A protein surface that mixes nonpolar patches with acidic side chains and exposed backbone poses a chemical problem: a binder must displace water from it without leaving polar groups buried and unpaired. The target here, a bacterial 4-vinyl reductase (4VR) domain-containing protein, presents such a site to a 90-residue minibinder. All structures and outcomes below are computed predictions, not laboratory measurements.

Target sequence: MPQPLDLTGHGMLALTRASLATLRSALLRDGGPDAAVYLQEAGYAGGDAMWEAFRRWLGERSEIPAESLDVQAFEQRASEFFRDAGWGSLSIGSMGDVVATLDSPDWGEADPSSAMDQPCCHLTTGMFADLFGRVAGAPVAVLEVECRSAGAPRCRFLVGSPAVMEQIYDDMGRGLPYEDAITAHA

Starting binder sequence: MESVRKYLRKLANQGGDKEWLERAHKEMKELEKKLAPLGKKLRELEARGETESEEYKKIDERYSELKRKLRRIQFRVNPDYEDREYPPED

Modelled complex:
Amino acid sequence: MPQPLDLTGHGMLALTRASLATLRSALLRDGGPDAAVYLQEAGYAGGDAMWEAFRRWLGERSEIPAESLDVQAFEQRASEFFRDAGWGSLSIGSMGDVVATLDSPDWGEADPSSAMDQPCCHLTTGMFADLFGRVAGAPVAVLEVECRSAGAPRCRFLVGSPAVMEQIYDDMGRGLPYEDAITAHA
Amino acid sequence: MESVRKYLRKLANQGGDKEWLERAHKEMKELEKKLAPLGKKLRELEARGETESEEYKKIDERYSELKRKLRRIQFRVNPDYEDREYPPED
């Protein structure tokens, strides 16, 4: 019989979205050039607990470990887990056989009313880097390239090797749209 | 059907090589060496209440610049991975 999601294990606690959004907005407004990195580090630090919570939750529902699920089954279970955890739904895709995409139309870190000029789900970026690195058993980097806080209809995160992601990031800094940067590496 | 681990590992291995990772770790160590004395100077000035001085502001700006560079590299290479146990195979 499946157990409800247990947030008390492995150093977890529950916070409201409003409390987190308020702290996040203050850091982005007043935290200077390091604000994004502070948020990414906080997300990354929490990835171990999130991974353990997911594995425990999944173990009550599946005999197949999370990392052994095929991509479609993993997508379904991860989306269900993150919805139950209050973050939102996820879809997994790929671009150019170079990166995976993680898409969400309702991701809880994003605030569509904030009118940001750049993608800013930095806590999620850090958390996904740790979490999906654990799924892969190898380091990955994560970059948000579309964001509901910045006017997009969805949040889109790219997941891939640190080397490829560094090149994509640098190309975008030079003005290349991320789609074109991915195509250049395909 | 391909497992999610196998799929993501294939992506994680693209474009990366040992030399790139070694350069990243070397750069992180160099930045840590530069940050240590700046951090010490900042703590000393803070203990004396001198956080409005031009010396403090100059050191703080340099420290923040270097810390940002270090943290960007740390995030991309996830330096905790080298100290972290990956999930067991079974």
């Amino acid at each position: 019989m499946p157990q409800p999601l247990d947030l008390t294990g492995h150093g977890m606690l529950a916070l409201t979205r409003a409390s987190l959004a308020t702290l996040r907005s203050a850091l982005l407004r007043d935290g200077g050039p390091d604000a994004a990195v502070y948020l990414q580090e906080a997300g990354y630090a929490g990835g171990d607990a999130m991974w353990e919570a997911f594995r425990r939750w999944l173990g009550e529902r599946s005999e197949i470990p999370a990392e052994s699920l095929d991509v479609q089954a993993f997508e379904q279970r991860a989306s269900e887990f993150f919805r139950d955890a209050g973050w939102g739904s996820l879809s997994i895709g790929s671009m150019g056989d170079v990166v995976a995409t993680l898409d969400s139309p309702d991701w809880g870190e994003a605030d569509p009313s904030s009118a940001m000029d750049q993608p800013c789900c930095h806590l999620t970026t850090g958390m996904f880097a740790d979490l999906f690195g654990r799924v892969a058993g190898a380091p990955v980097a994560v970059l948000e390239v579309e964001c509901r806080s910045a006017g997009a209809p969805r949040c889109r995160f790219l997941v891939g090797s640190p080397a490829v992601m560094e090149q994509i990031y640098d190309d975008m800094g030079r003005g290349l749209p991320y789609e074109d940067a991915i195509t250049a590496h395909a | 059907m391909e497992s999610v681990r196998k799929y993501l590992r294939k992506l994680a291995n693209q474009g990366g090589d040992k030399e790139w990772l070694e350069r990243a770790h070397k750069e992180m160590k160099e930045l840590e060496k530069k940050l240590a004395p700046l951090g010490k100077k900042l703590r000393e000035l803070e203990a004396r209440g001198e956080t409005e001085s031009e010396e403090y502001k100059k050191i703080d700006e340099r420290y923040s610049e270097l810390k940002r560079k270090l943290r960007r590299i740390q995030f991309r290479v996830n330096p905790d991975y080298e100290d972290r146990e990956y999930p067991p195979e079974d």

Each step makes replacements in the best design so far, initially the starting binder.

## Step 1: Gln14Leu

Q: Binder loop residue Gln14 hydrogen-bonds to the backbone of target Asp97 and touches target Val98 and Ser161. How does Gln14Leu fare?

A: It scores about the same and is not kept. Leucine loses the Asp97 bond but retains the other contacts, suggesting that this bond contributes little.

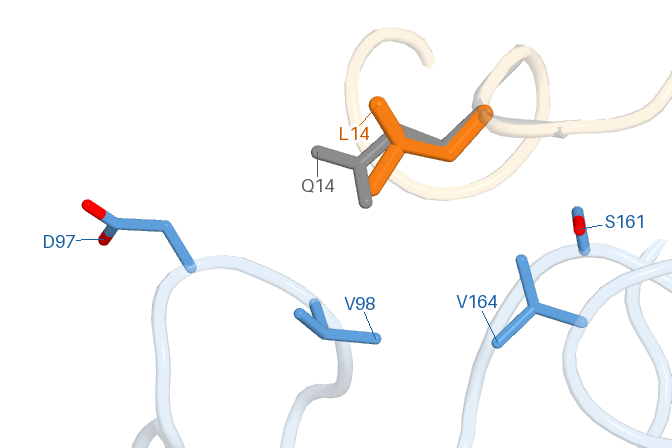
Gln14Leu, with the old side chain gray, the new one orange, and target Asp97, Val98 and Ser161 blue. The close-ups each come from a single predicted structure, whose polar contacts are dashed; only those that persist from model to model count as bonds in the text.

## Step 2: Met1Ser

Q: Met1, at the binder's tip, rests against target Asp70. What does Met1Ser do?

A: The calculation shows no real preference, so methionine stays. Serine only grazes Asp70, and this terminal contact probably matters little.

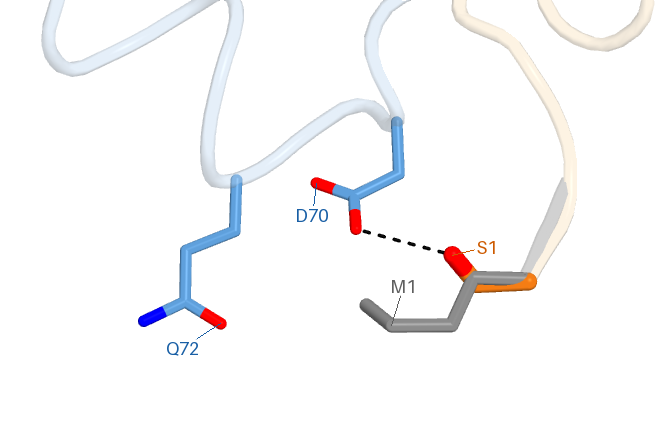
Met1Ser beside target Asp70 and Gln72.

## Step 3: Glu2Val + Arg68Val

Q: Binder loop residue Glu2 skims target Leu69, Asp70 and Val71, while Arg68 in binder helix 3 touches target Pro33 and hydrogen-bonds to its backbone. What follows from Glu2Val + Arg68Val?

A: The pair scores level with the start and is dropped. Val2 remains peripheral, and Val68 meets Pro33 without the hydrogen bond. Neither original side chain appears essential.

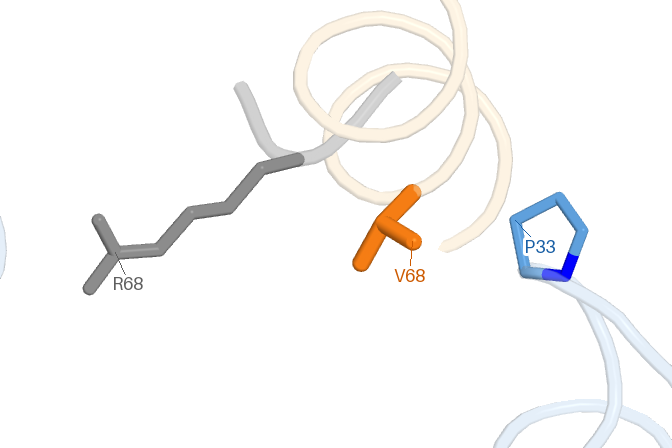
Arg68Val near target Pro33, with the old binder overlaid on the new pose.

## Step 4: Asn78Pro

Q: Asn78, in the loop after binder helix 3, has no lasting target contact. How does Asn78Pro compare?

A: It is favored by the calculation and carried forward. Proline lies against target Tyr44, and binder Asp17 gains hydrogen bonds to target Ser161 and Ala163. The proline ring may both stiffen the loop and offer the tyrosine a nonpolar face.

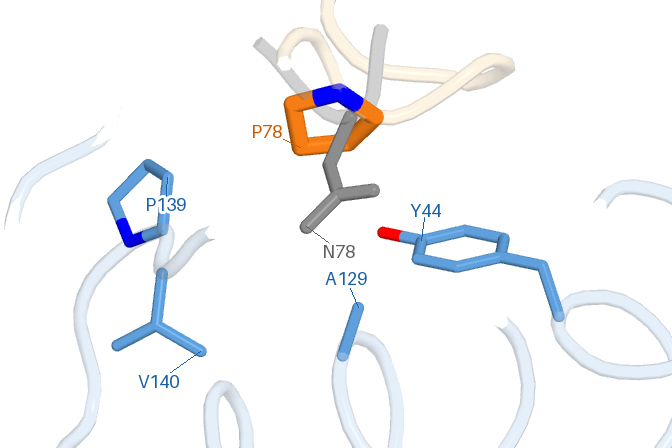
Asn78Pro with target Tyr44, Pro139 and Val140.

## Step 5: Lys67Tyr

Q: Lys67 in binder helix 3 forms a salt bridge with target Asp34. What happens with Lys67Tyr?

A: It scores below the best design so far, and lysine stays. Tyrosine contacts target Asp34 and Tyr38, but apparently this cannot make up for the lost charge pair and for binder Asp17 letting go of target Ser161.

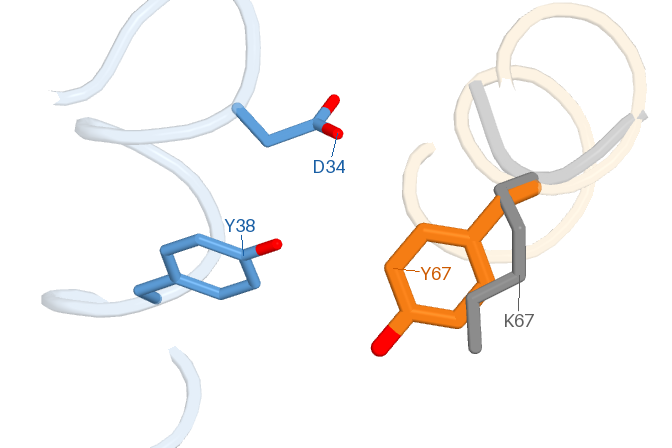
Lys67Tyr near target Asp34 and Tyr38, with the old binder overlaid on the new pose.

## Step 6: Arg72Gln + Asp80Leu

Q: Arg72 in binder helix 3 forms salt bridges with target Glu166 and Asp170, and binder loop residue Asp80 hydrogen-bonds to target Tyr44. How does Arg72Gln + Asp80Leu fare?

A: The pair is disfavored and set aside. Neither new residue holds a steady target contact. The lost polar interactions are the likely cause, though neither replacement can be singled out.

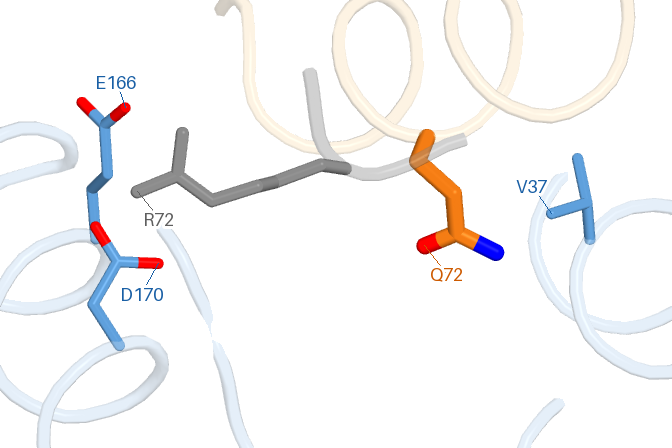
Arg72Gln with target Val37, Glu166 and Asp170.

## Step 7: Arg5Val + Arg9Met

Q: In binder helix 1, Arg5 hydrogen-bonds to the target backbone at Glu67, Arg134 and Val135, and Arg9 does so at Gly137. What does Arg5Val + Arg9Met do?

A: It scores lower, so both arginines remain. Val5 still touches Glu67 and Met9 brushes target Ala136, but those hydrogen bonds disappear. Nonpolar side chains cannot donate to backbone carbonyls, which probably contributes to the joint result.

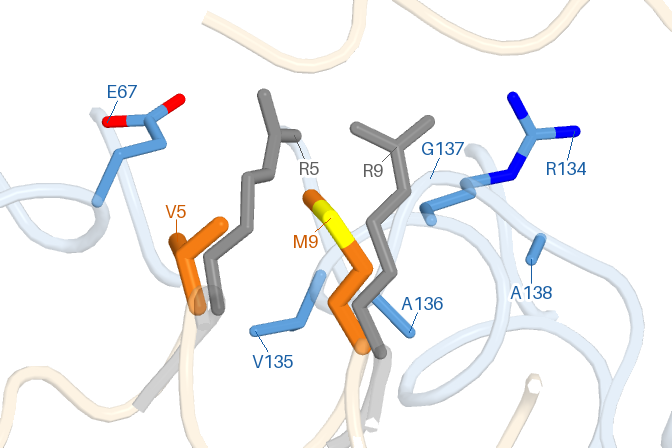
Arg5Val + Arg9Met beside target Glu67 and the stretch from Arg134 to Ala138.

## Step 8: Gln14Lys

Q: Binder loop residue Gln14 still hydrogen-bonds to the backbone of target Asp97. How does Gln14Lys compare?

A: The result is essentially unchanged, and glutamine stays. Lysine makes the same backbone contact, and its charge seems to add little at this tolerant position.

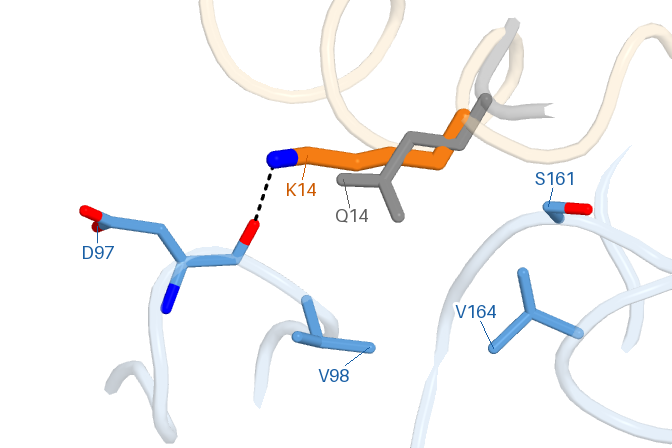
Gln14Lys with target Asp97, Val98 and Ser161.

## Step 9: Phe75Ile

Q: Phe75 in binder helix 3 lies against target Ala36 and Val37, and its backbone hydrogen-bonds to target Gln40. What follows from Phe75Ile?

A: The calculation disfavors it, and it is dropped. Isoleucine contacts only Gln40, and binder Arg72 loses its salt bridge to target Glu166. A short side chain branched near the backbone may lack the reach or shape needed here.

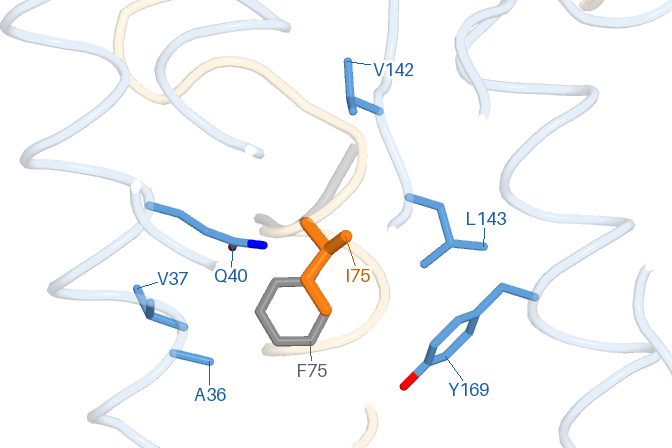
Phe75Ile among target Ala36, Val37 and Gln40.

## Step 10: Pro78Leu

Q: Binder loop residue Pro78 sits against target Tyr44. What happens with Pro78Leu?

A: Leucine scores below proline, which is retained. It also touches Tyr44, but binder Asp17 loses the hydrogen bonds that arrived with proline. This suggests that proline's backbone constraint matters beyond the nonpolar contact.

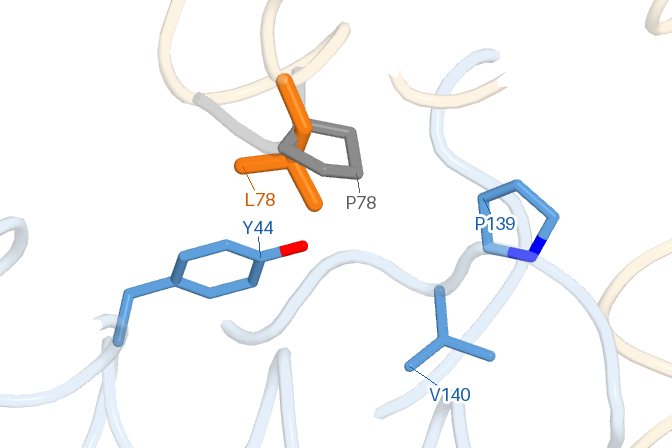
Pro78Leu beside target Tyr44, Pro139 and Val140.

## Step 11: Phe75Met

Q: Phe75 in binder helix 3 still meets target Ala36, Val37 and Gln40. How does Phe75Met fare?

A: It scores above the best design so far and takes its place. Methionine preserves those contacts and adds packing against Gln40. Its flexible, unbranched chain plausibly fits better than either a rigid ring or isoleucine.

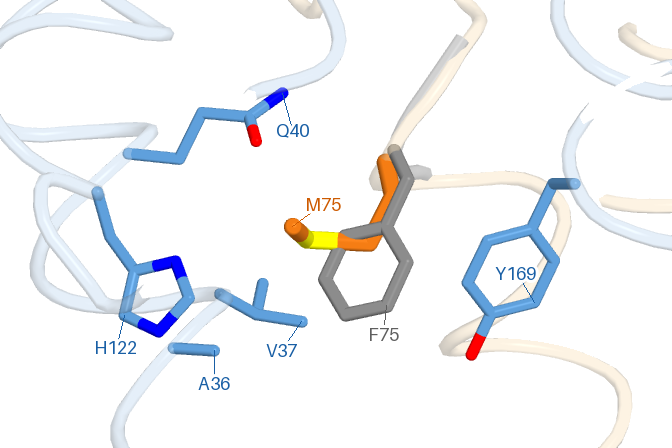
Phe75Met among target Ala36, Val37 and Gln40.

## Step 12: Arg76Lys

Q: Arg76 in binder helix 3 lies along target Glu166 and Tyr169, forming a salt bridge with the glutamate. What does Arg76Lys do?

A: It scores far lower and is discarded. Lysine touches both residues, but neither it nor binder Arg72 now forms a salt bridge with Glu166. It may leave an unpaired charge at the interface while lacking arginine's flat packing surface.

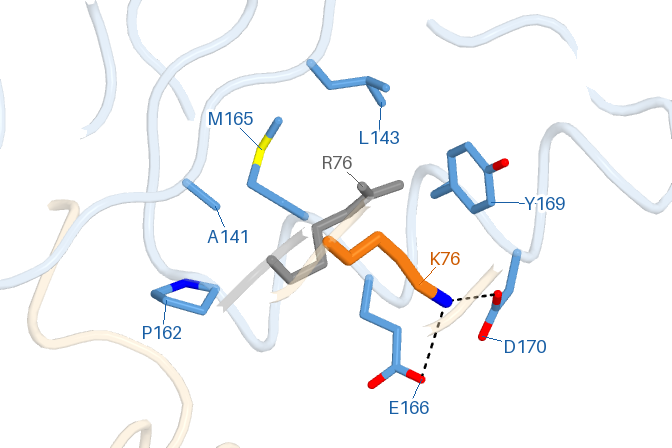
Arg76Lys with target Met165, Glu166, Tyr169 and Asp170.

## Step 13: Arg76Phe

Q: Binder Arg76 again starts out paired with target Glu166 and touching target Tyr169. How does Arg76Phe compare?

A: It is favored by the calculation and kept. The ring contacts both residues and also target Ala141 and Met165, while binder Met75 shifts its packing to Tyr169. Covering this largely nonpolar patch probably repays the lost salt bridge in a way lysine cannot.

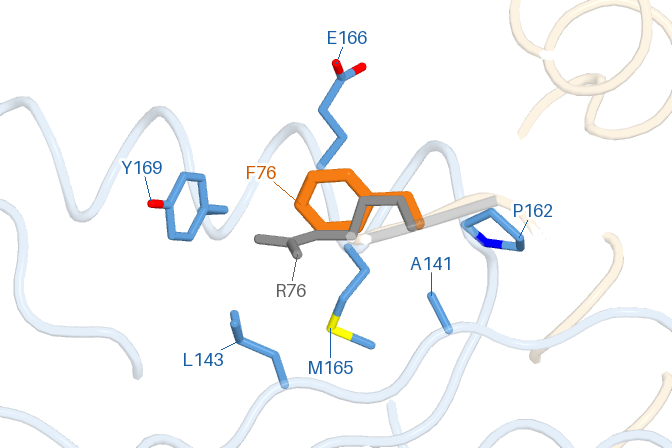
Arg76Phe among target Ala141, Met165, Glu166 and Tyr169.

## Step 14: Asp17Ala + Arg72His

Q: Asp17 in binder helix 2 hydrogen-bonds to target Ser161 and Ala163. Arg72 in binder helix 3 pairs with target Glu166 and Asp170 and touches target Tyr169. What follows from Asp17Ala + Arg72His?

A: The pair scores above the best design so far, and both are carried forward. Alanine makes only glancing contact, while histidine hydrogen-bonds to Glu166 and rests against Tyr169. The contacts do not readily explain the gain, and neither replacement is tested alone.

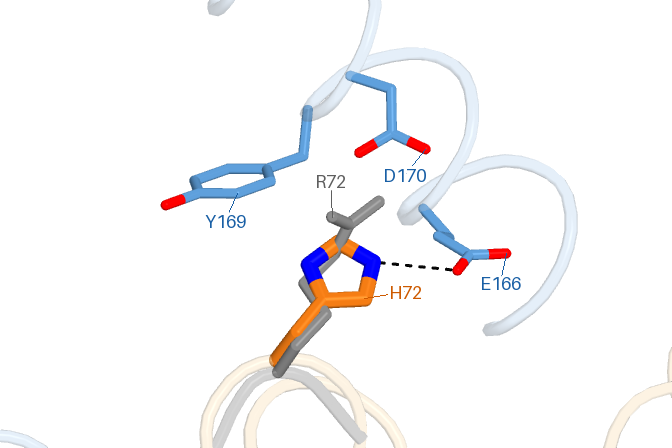
Arg72His beside target Glu166, Tyr169 and Asp170.

## Step 15: Leu21Asn

Q: Leu21 in binder helix 2 contacts target Pro139 and Pro162. What happens with Leu21Asn?

A: It is disfavored, so leucine stays. Asparagine hardly reaches either proline, and its polar amide is probably a poor match for their nonpolar rings.

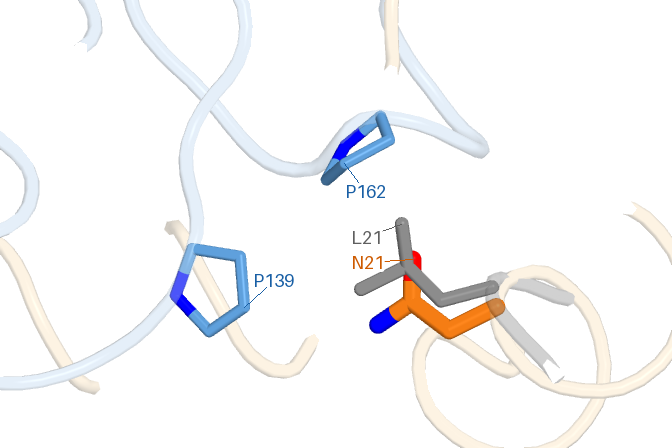
Leu21Asn near target Pro139 and Pro162.

## What the predictions favor

The best design overall carries Asp17Ala + Arg72His + Phe75Met + Arg76Phe + Asn78Pro. It scores far above the start, and its interface is predicted with confidence.

Final binder sequence: MESVRKYLRKLANQGGAKEWLERAHKEMKELEKKLAPLGKKLRELEARGETESEEYKKIDERYSELKRKLRHIQMFVPPDYEDREYPPED

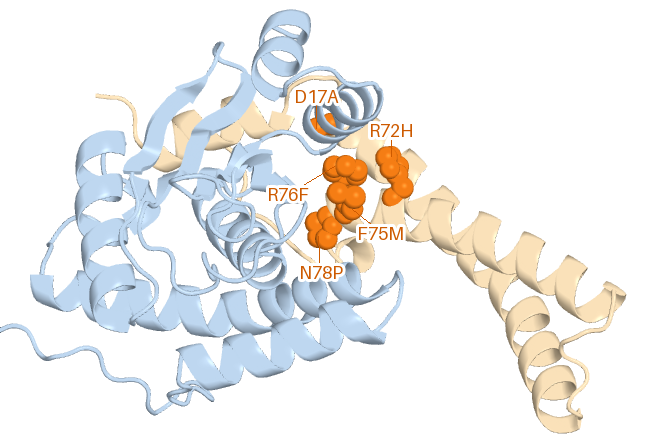
The final complex, with the target pale blue, the binder pale orange and side chains that differ from the start as orange spheres.

In the modelled complex, binder Val4, Tyr7, Leu8 and Leu11 cover a nonpolar surface that includes target Val71, Ala100 and Val135, and binder Trp20 covers target Pro162, although none of these positions is varied. Nearby on the binder, the predictions favor keeping Arg5 and Arg9 as a pair for hydrogen bonds to the target backbone, and nonpolar Leu21 against the prolines.

Along binder helix 3 and the following loop, they favor a positive charge at 67 facing target Asp34, flexible methionine at 75, an aromatic ring at 76 and proline at 78. Binder His72 is supported only together with Ala17, while positions 1, 2, 14 and 68 tolerate the replacements tried.

The predictions argue against tyrosine at binder position 67, isoleucine at 75, leucine at 78, asparagine at 21, removing the polar contacts at 72 and 80 together and, most strongly, lysine at 76.